# Fitting a minibinder's sheet to the helices of a monooxygenase

The starting design was a 92-residue minibinder that laid a five-stranded sheet across a helical surface of its target, an antibiotic biosynthesis monooxygenase from Rhodococcus. All structures and binding effects here were computed, and none is an experimental finding.

Target sequence: MSDLHVVATVQAKPGSEEMVRDGFPPLEVATRKEEGCVSYQIFESTTAVRTFVVLEVFESQEAFDAHLQTPHFQAWMNTFGEHLTGAPVVHILKALP

Starting binder: GVKHVEVKYKDFEIDIFIFKLKDEDGEIEYEILILIYHKKDGKRYEDFIKLILKGNKFELVEELRVKLSKEELKEIIKLAKKIILEVIKKFQ

The predicted pose of the binder on its target:
């Protein structure tokens, strides 16, 4: 019925910012091919160091849960997770009326 | 950087992502992420494999949710290896 909005933030370890930045194209390309993905945009912060923010819209909670189980999401975490300062910070959102 | 190649092979759509790592005294390592999509009866299937190329040797180091037959996977890996070797010549 209503779309699910998600904001995810990751921070690269010092020295890993280019590797993390370069890792987003596979994630972006594959996520946009998911049936339940409405939009998926990746940004690099201009104010927080080595910080990347993903603005995500999925058709439902089920679509977002499926996204987390995709091979491309799991591969991204396996490949680039060690280059992050911590787990992604995720906010699942609904619009204010 | 990362290089991205889109390939169609039979009924498969394939995305190959090539990352150049470790540039030490001519010893270059490449990490390759390969996403293989196929659609059947309205359902989408996604297989993932990861290869490492050190020197002239490829090693399959990860598989996630691979639904391809062994023969299909072997064919796709053989095709991918050829493409990867060609792309890395231009990566230099």
């Amino acid at each position: 019925m209503s779309d699910l909005h998600v904001v995810a933030t990751v921070q690269a370890k010092p020295g890993s910012e280019e590797m993390v930045r370069d890792g987003f194209p596979p994630l972006e390309v594959a996520t946009r091919k998911e049936e339940g993905c409405v939009s998926y945009q990746i940004f690099e912060s201009t104010t927080a160091v080595r910080t990347f923010v993903v603005l995500e819209v999925f058709e439902s909670q089920e679509a977002f849960d499926a996204h987390l189980q995709t091979p491309h999401f799991q591969a991204w975490m396996n490949t680039f997770g060690e280059h992050l300062t911590g787990a992604p910070v995720v906010h699942i959102l609904k619009a204010l009326p | 950087g990362v290089k991205h190649v889109e390939v169609k092979y039979k009924d498969f759509e394939i995305d190959i992502f090539i990352f150049k790592l470790k540039d030490e005294d001519g010893e270059i390592e490449y990490e390759i992420l390969i996403l293989i999509y196929h659609k059947k009866d309205g359902k989408r299937y996604e297989d993932f494999i990861k290869l490492i190329l050190k020197g002239n040797k490829f090693e399959l180091v990860e598989e996630l949710r691979v639904k391809l037959s062994k023969e299909e996977l072997k064919e796709i890996i053989k095709l991918a290896k050829k493409i990867i070797l060609e792309v890395i010549k231009k990566f230099q």

The binder's first two strands followed the target helix running from Glu18 to Lys33, with binder Phe17 against target Pro25, Pro26 and Val29. The remaining strands mostly covered the target's helical stretch from Gln69 to Phe80.

A script made each mutant from the best design so far, called the template. Mutations, always in the binder, were carried forward only when the mutant was predicted to improve on it.

## Around target Met19 and Thr79

The first mutant combined p.Leu21Met and p.Glu31Asp. Leu21, on strand 2, had no consistent target contact, and Glu31, on strand 3, only grazed target Thr79. For this mutant, predicted affinity fell relative to the template.

Met21 reached target Met19, but the shorter Asp31 found no steady partner. Elsewhere, hydrogen bonds to target Thr79 and Gln69 disappeared, along with packing on target Ala75. Those losses may have outweighed the new contact.

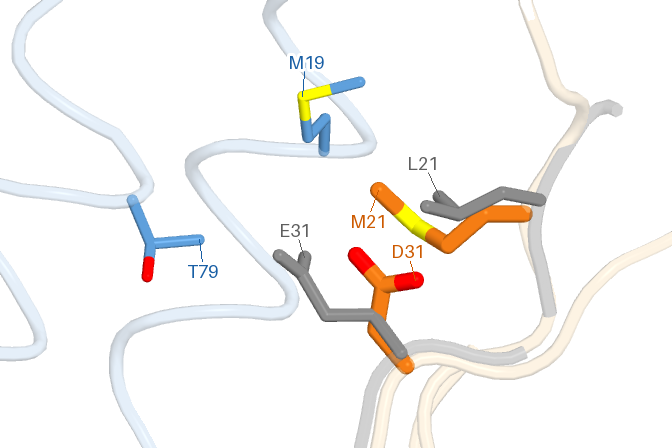
Binder mutations p.Leu21Met and p.Glu31Asp, with old side chains in gray, new ones in orange, and target Met19 and Thr79 in blue. Throughout, dashed lines are the polar contacts of just the one model drawn; a bond that most other predictions lack is treated as absent in the text.

Next came p.Phe19Ile with p.Glu31Ile. Phe19, on strand 2, lay against target Asp22, Gly23, Pro26 and Phe80, while Glu31 brushed target Thr79. Introducing the pair greatly raised predicted affinity, and this mutant became the template.

Ile19 kept the contacts with target Asp22 and Phe80, and Ile31 packed against target Thr79. Binder Leu21 and Leu33 also came to rest on target Met19 and Pro26, respectively. Isoleucine suits strands and can meet threonine's methyl group without burying a charge, and less bulk at position 19 may have let the sheet settle closer. Neither mutation was tested alone, so the credit belongs to the pair.

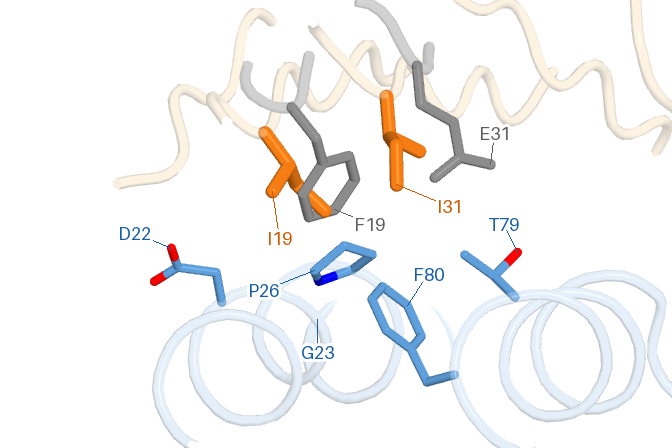
Mutations p.Phe19Ile and p.Glu31Ile with target Asp22, Gly23, Pro26, Thr79 and Phe80.

## From target Glu18 to Lys33, and across to His72

Mutations p.Asp15Gln and p.Glu46Tyr replaced two acidic residues. Asp15, on strand 2, formed a salt bridge with target Lys33. Glu46, on strand 4, touched target Pro71 and His72 and hydrogen-bonded to the histidine's backbone and side chain. The prediction classed this mutant as strongly affinity-lowering.

No reliable bound arrangement emerged. Glutamine lacks the charge for a salt bridge, and tyrosine cannot reproduce a carboxylate's hydrogen bonding, so either change could have been responsible.

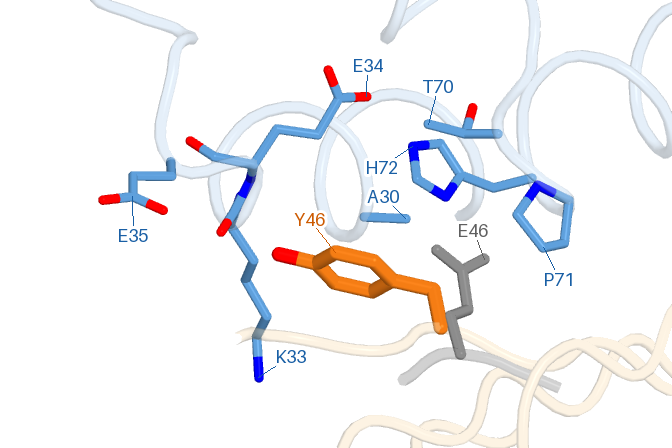
Mutation p.Glu46Tyr among target residues including Lys33, Pro71 and His72.

Another mutant paired p.Gly1Asn with p.Tyr37Ala. The backbone of the N-terminal Gly1 hydrogen-bonded to target Asp22, and Tyr37, on strand 3, leaned on target Lys33. Compared with the template, the pair was predicted to reduce affinity sharply.

Asn1 bonded to target Glu18 instead, Ala37 made no lasting contact, and binder Ile19 left target Phe80. Removing a ring that could shelter lysine's hydrocarbon stem plausibly hurt, although the rearranged terminus may also have contributed.

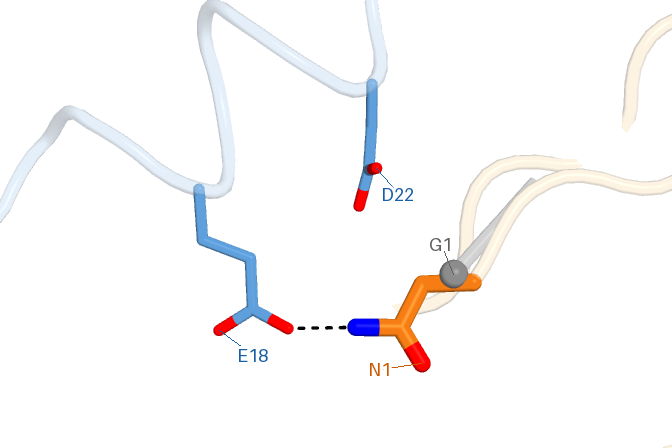
Mutation p.Gly1Asn with target Glu18 and Asp22.

On strand 2, p.Phe17Leu replaced a ring that sat on target Pro26 and Val29 in the template. As a result, predicted affinity decreased steeply.

The mutant could not be placed on the target with confidence. Leucine is also hydrophobic, so greasiness alone was apparently insufficient. Aromatic faces stack well against proline rings, and this patch probably needed phenylalanine's broad, flat shape.

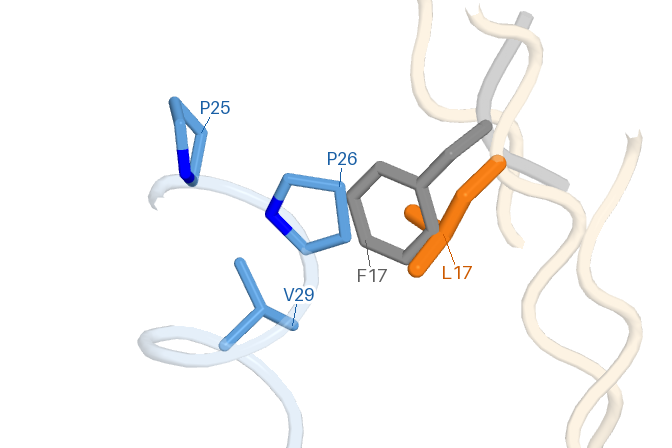
Mutation p.Phe17Leu beside target Pro25, Pro26 and Val29.

## At the helix ends, near target Phe80 and Lys33

Mutation p.Lys50Trp changed a strand 4 residue that both packed against target Thr79 and hydrogen-bonded to it. This mutant's modelled binding was much weaker than the template's.

Trp50 touched target Asn78 and Thr79 but made no hydrogen bond. Binder Ile19 lost its packing on target Phe80, as did binder Glu62 on target Asn78. A rigid indole seemed a poor substitute for a flexible chain with a polar tip.

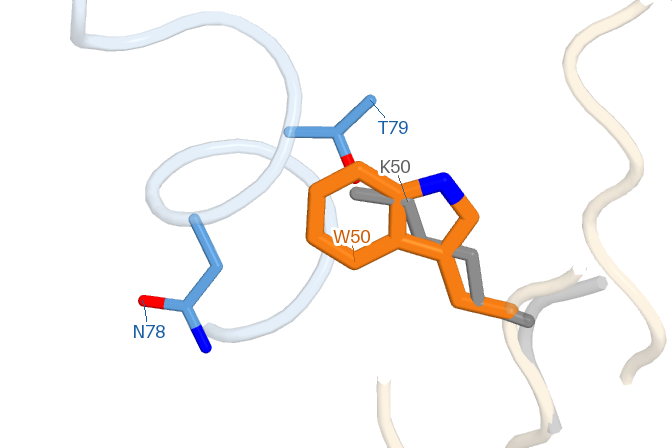
Mutation p.Lys50Trp with target Asn78 and Thr79.

Back on strand 3, p.Tyr37Val exchanged the ring lying against target Lys33 for a short, branched side chain. For this mutant, computed affinity fell below the template's.

Val37 had no steady contact. Binder Leu35 shifted from target His72 to Ala30, and binder Phe48 picked up target Pro71 and His72. That repacking apparently could not make up for tyrosine's reach.

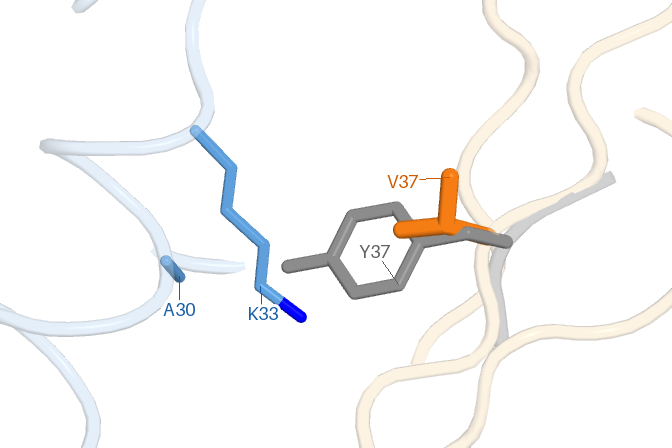
Mutation p.Tyr37Val with target Ala30 and Lys33.

Mutation p.Ile19Thr revisited strand 2, where Ile19 touched target Asp22 and Phe80. Introducing threonine lowered predicted affinity by a wide margin.

Thr19 retained only target Asp22. Binder Val2 lost its own contact with that residue, and binder Ile31 came off target Thr79. Threonine branches like isoleucine but is smaller and polar, which suggested that nonpolar bulk here helped seat the sheet.

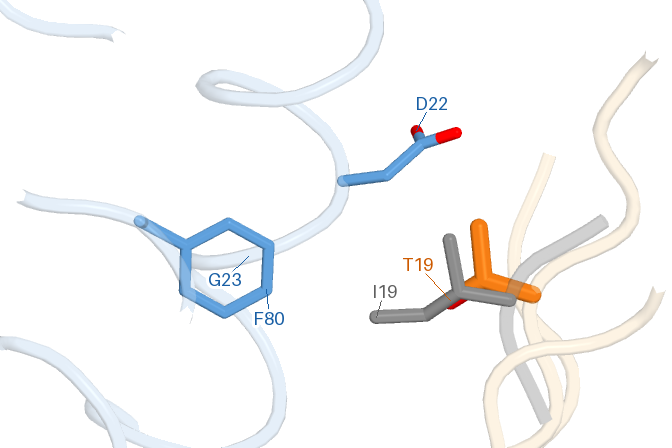
Mutation p.Ile19Thr with target Asp22, Gly23 and Phe80.

## Beneath binder strands 2 and 4

The next mutant carried p.Phe17Arg and p.Lys50Ala. Phe17 covered target Pro26 and Val29, while Lys50 lay against target Thr79 and bonded to it. The pair was computed to be strongly affinity-lowering.

The prediction gave no dependable placement. Arginine would bring charge to a nonpolar patch, and alanine's side chain cannot hydrogen-bond to threonine. Both were plausible costs, but their shares could not be separated.

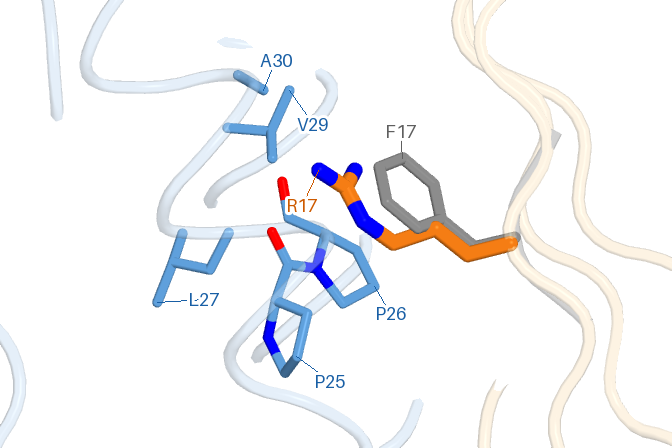
Mutation p.Phe17Arg, laid onto the earlier design's pose, with target Pro25, Pro26, Leu27, Val29 and Ala30.

Mutations p.Glu46Asp and p.Phe48Tyr both lay on strand 4. Glu46 touched target Pro71 and hydrogen-bonded to target His72, and Phe48 rested on target Ala75. Compared with the template, they were predicted to reduce affinity greatly.

Asp46 kept only target Pro71. Tyr48 touched target Pro71 and Ala75 and bonded to target Asn78, while binder Ile19 lost target Phe80. Aspartate was probably too short to reach the histidine despite having the same charge, though the added hydroxyl at position 48 could also have mattered.

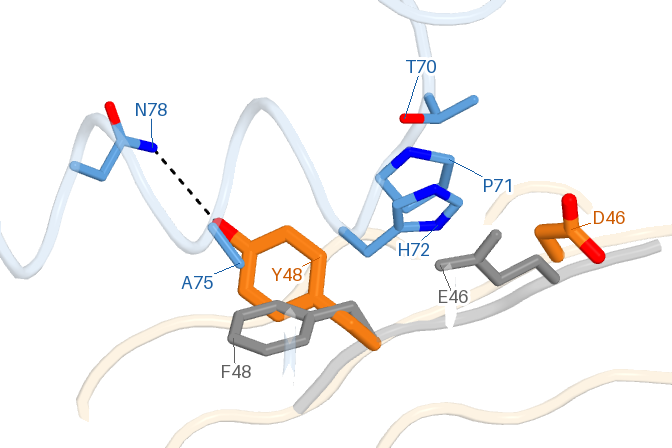
Mutations p.Glu46Asp and p.Phe48Tyr with target Thr70, Pro71, His72, Ala75 and Asn78.

Mutation p.Asp15Ile put a hydrophobic residue in place of target Lys33's salt-bridge partner. As a result, expected affinity decreased sharply.

The binder's position on the target became uncertain. Isoleucine generally suits a strand better than aspartate does, so the missing charge pair was the likelier explanation, consistent with the earlier mutant containing Gln15.

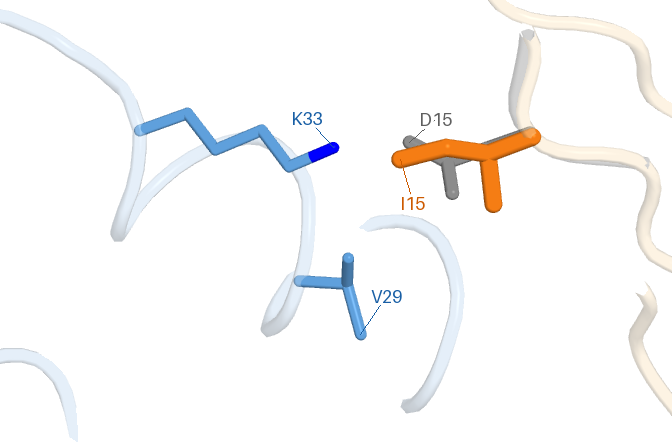
Mutation p.Asp15Ile, laid onto the earlier design's pose, with target Val29 and Lys33.

## The middle of the sheet

On strand 3, p.Leu33Phe enlarged a binder residue that touched target Pro26. This mutant's modelled binding was stronger than the template's, and Phe33 joined Ile19 and Ile31 in a new template.

The ring kept target Pro26 and extended to target Ala75, Thr79 and Phe80. Binder Ile19 gave up target Phe80, and binder Leu35 left target His72. Phenylalanine probably filled the space between the helices more completely, bridging them with a single side chain.

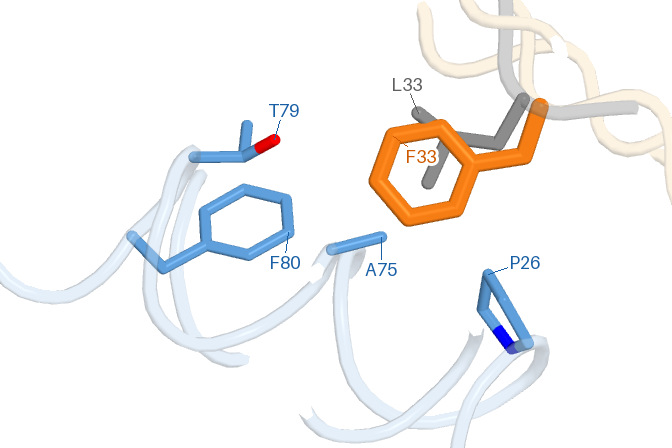
Mutation p.Leu33Phe with target Pro26, Ala75, Thr79 and Phe80.

Mutation p.Leu21Ile moved the branch point of the strand 2 residue resting on target Met19. For this mutant, predicted affinity stayed about level, so the template kept leucine.

Ile21 touched the same methionine, whose flexible side chain could presumably accommodate either shape.

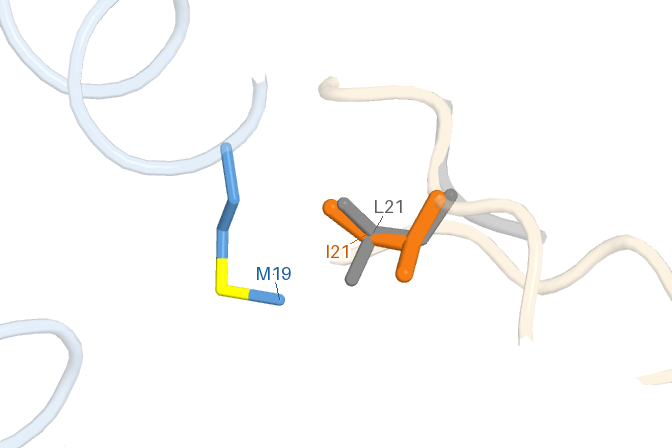
Mutation p.Leu21Ile beside target Met19.

On the same strand, p.Ile18Val trimmed a residue with no regular target contact. Introducing it left computed affinity essentially unchanged, and it was not retained.

Val18 found no partner either. Side chains alternate faces along a strand, so this one probably pointed away from the target.

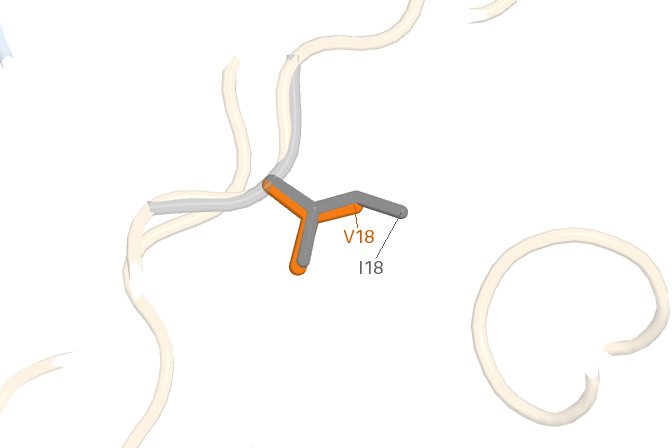
Mutation p.Ile18Val, with no target residue close enough to draw.

## Around the rim of the interface

Mutations p.Tyr37Trp and p.Leu64Thr came together. Tyr37 lay against target Lys33, and Leu64, on strand 5, covered target Pro71, Gln74 and Ala75. The prediction marked the pair as affinity-lowering.

Trp37 kept target Lys33 and, like binder Leu35, gained target Ala30. Thr64 made no steady contact, however, and binder Phe33, Glu62 and Arg65 lost interactions with target Ala75, Asn78 and Pro71, respectively. Loosening along strand 5 was a plausible cause, although tryptophan's own effect remained unknown.

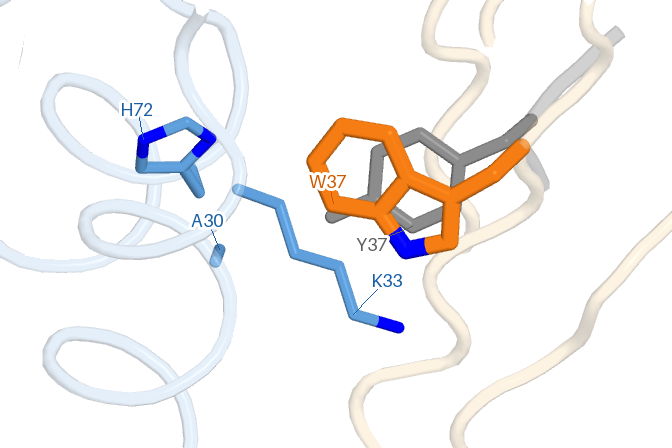
Mutation p.Tyr37Trp with target Ala30, Lys33 and His72.

Another pair, p.Lys8Glu on strand 1 and p.Ile52Leu on strand 4, changed residues without persistent target contacts. It was predicted to roughly preserve the template's affinity and was not carried forward.

Neither new residue engaged the target, which may explain why even a charge reversal was tolerated. Binder Ile19 lost its contact with target Asp22 at no evident cost.

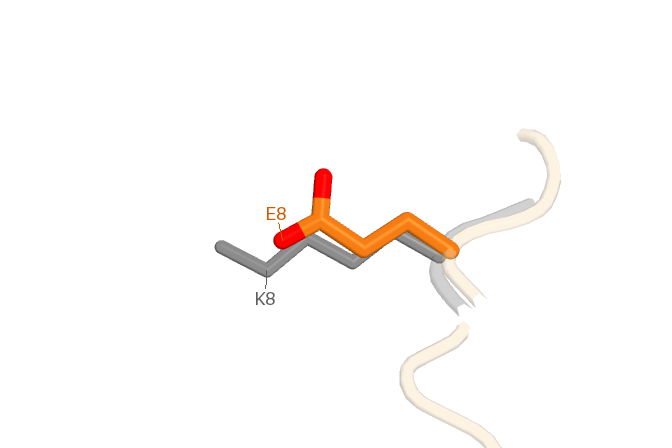
Mutation p.Lys8Glu, with no target residue near enough to show.

Next, p.Ile19Val was combined with p.Arg65Val. Ile19 touched target Asp22, while Arg65, in the loop after strand 5, lay on target Pro71 and hydrogen-bonded to the backbone of target Gln69. As a result of these mutations, modelled affinity decreased.

Val19 still met target Asp22, but Val65 lost both partners. Binder Leu64 slipped off target Gln74 and Ala75, although binder Leu35 regained target His72. The pattern suggested that arginine had helped secure this edge, without ruling out a cost from the smaller residue 19.

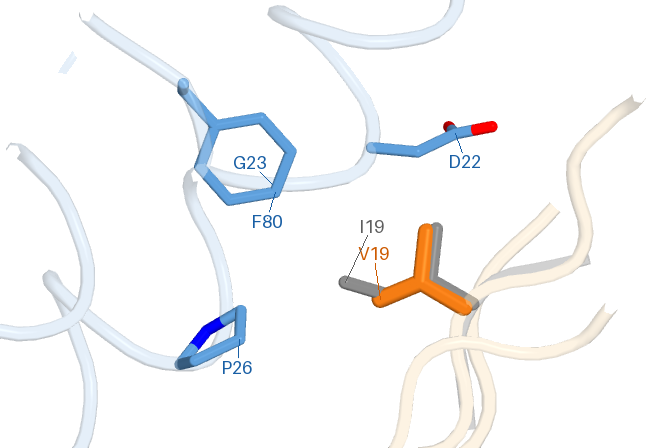
Mutation p.Ile19Val with target Asp22, Gly23, Pro26 and Phe80.

On strand 1, p.Val2Met lengthened a side chain touching target Asp22 and Pro25. This mutant's predicted binding was on par with the template's, and valine stayed.

Met2 had the same partners, while binder Phe17 lost target Pro25. The extra length appeared to offer nothing new.

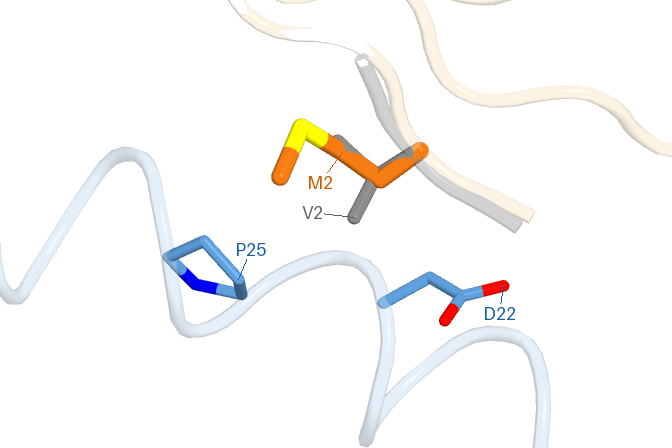
Mutation p.Val2Met with target Asp22 and Pro25.

On strand 5, p.Glu62Ile replaced a residue that hydrogen-bonded to target Asn78. For this mutant, predicted affinity fell relative to the template.

Ile62 only skimmed the asparagine. Binder Phe48 gained target Pro71 and His72, but binder Phe33 lost target Ala75, and binder Leu64 lost target Gln74 and Ala75. The polar link may have kept the neighbouring hydrophobic residues in position.

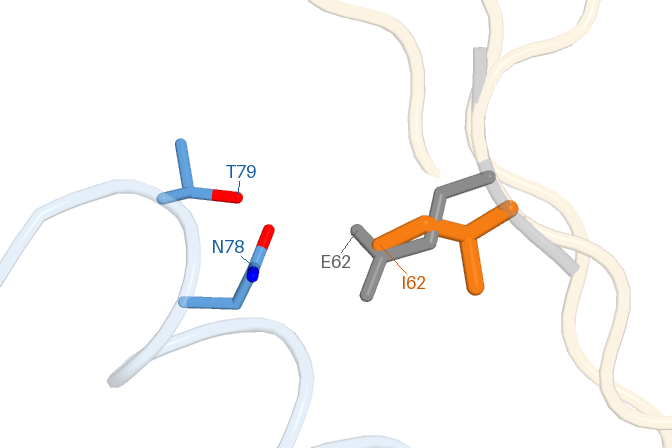
Mutation p.Glu62Ile with target Asn78 and Thr79.

## The whole interface

The best design overall carried p.Phe19Ile, p.Glu31Ile and p.Leu33Phe. Its interface was modelled with confidence, and its predicted binding was far better than the starting design's.

Final binder: GVKHVEVKYKDFEIDIFIIKLKDEDGEIEYIIFILIYHKKDGKRYEDFIKLILKGNKFELVEELRVKLSKEELKEIIKLAKKIILEVIKKFQ

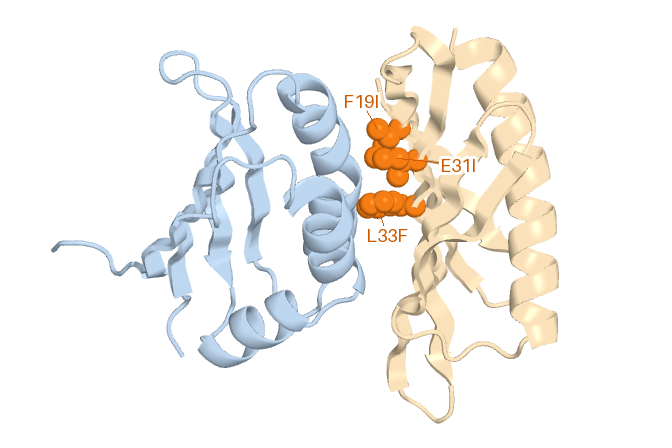
The final complex, with the target in pale blue, the binder in pale orange, and side chains that differ from the start as orange spheres.

Against this target, the predictions favored a closely fitted hydrophobic centre. Binder Phe17 supplied an aromatic face for target Pro25, Pro26 and Val29, and binder Phe33 spanned the helices from target Pro26 to Phe80. Isoleucines at binder positions 19 and 31 were favored as a pair, while either leucine or isoleucine served at 21.

Around that centre, they favored polar binder residues with suitable charge and reach: Asp15 for target Lys33, Lys50 for target Thr79 and Glu62 for target Asn78, with binder Tyr37 also lying against the target lysine. Binder Glu46, Leu64 and Arg65 appeared to hold the target's Gln69 to Ala75 stretch, although that evidence came only from double mutants.

The predictions argued against removing the ring at binder position 17 or the charge at 15, shrinking 37, placing a small polar residue at 19, or trading the hydrogen bonds at 50 and 62 for hydrophobic bulk. They favored keeping the polar rim intact and adding nonpolar surface where it could fit between the helices.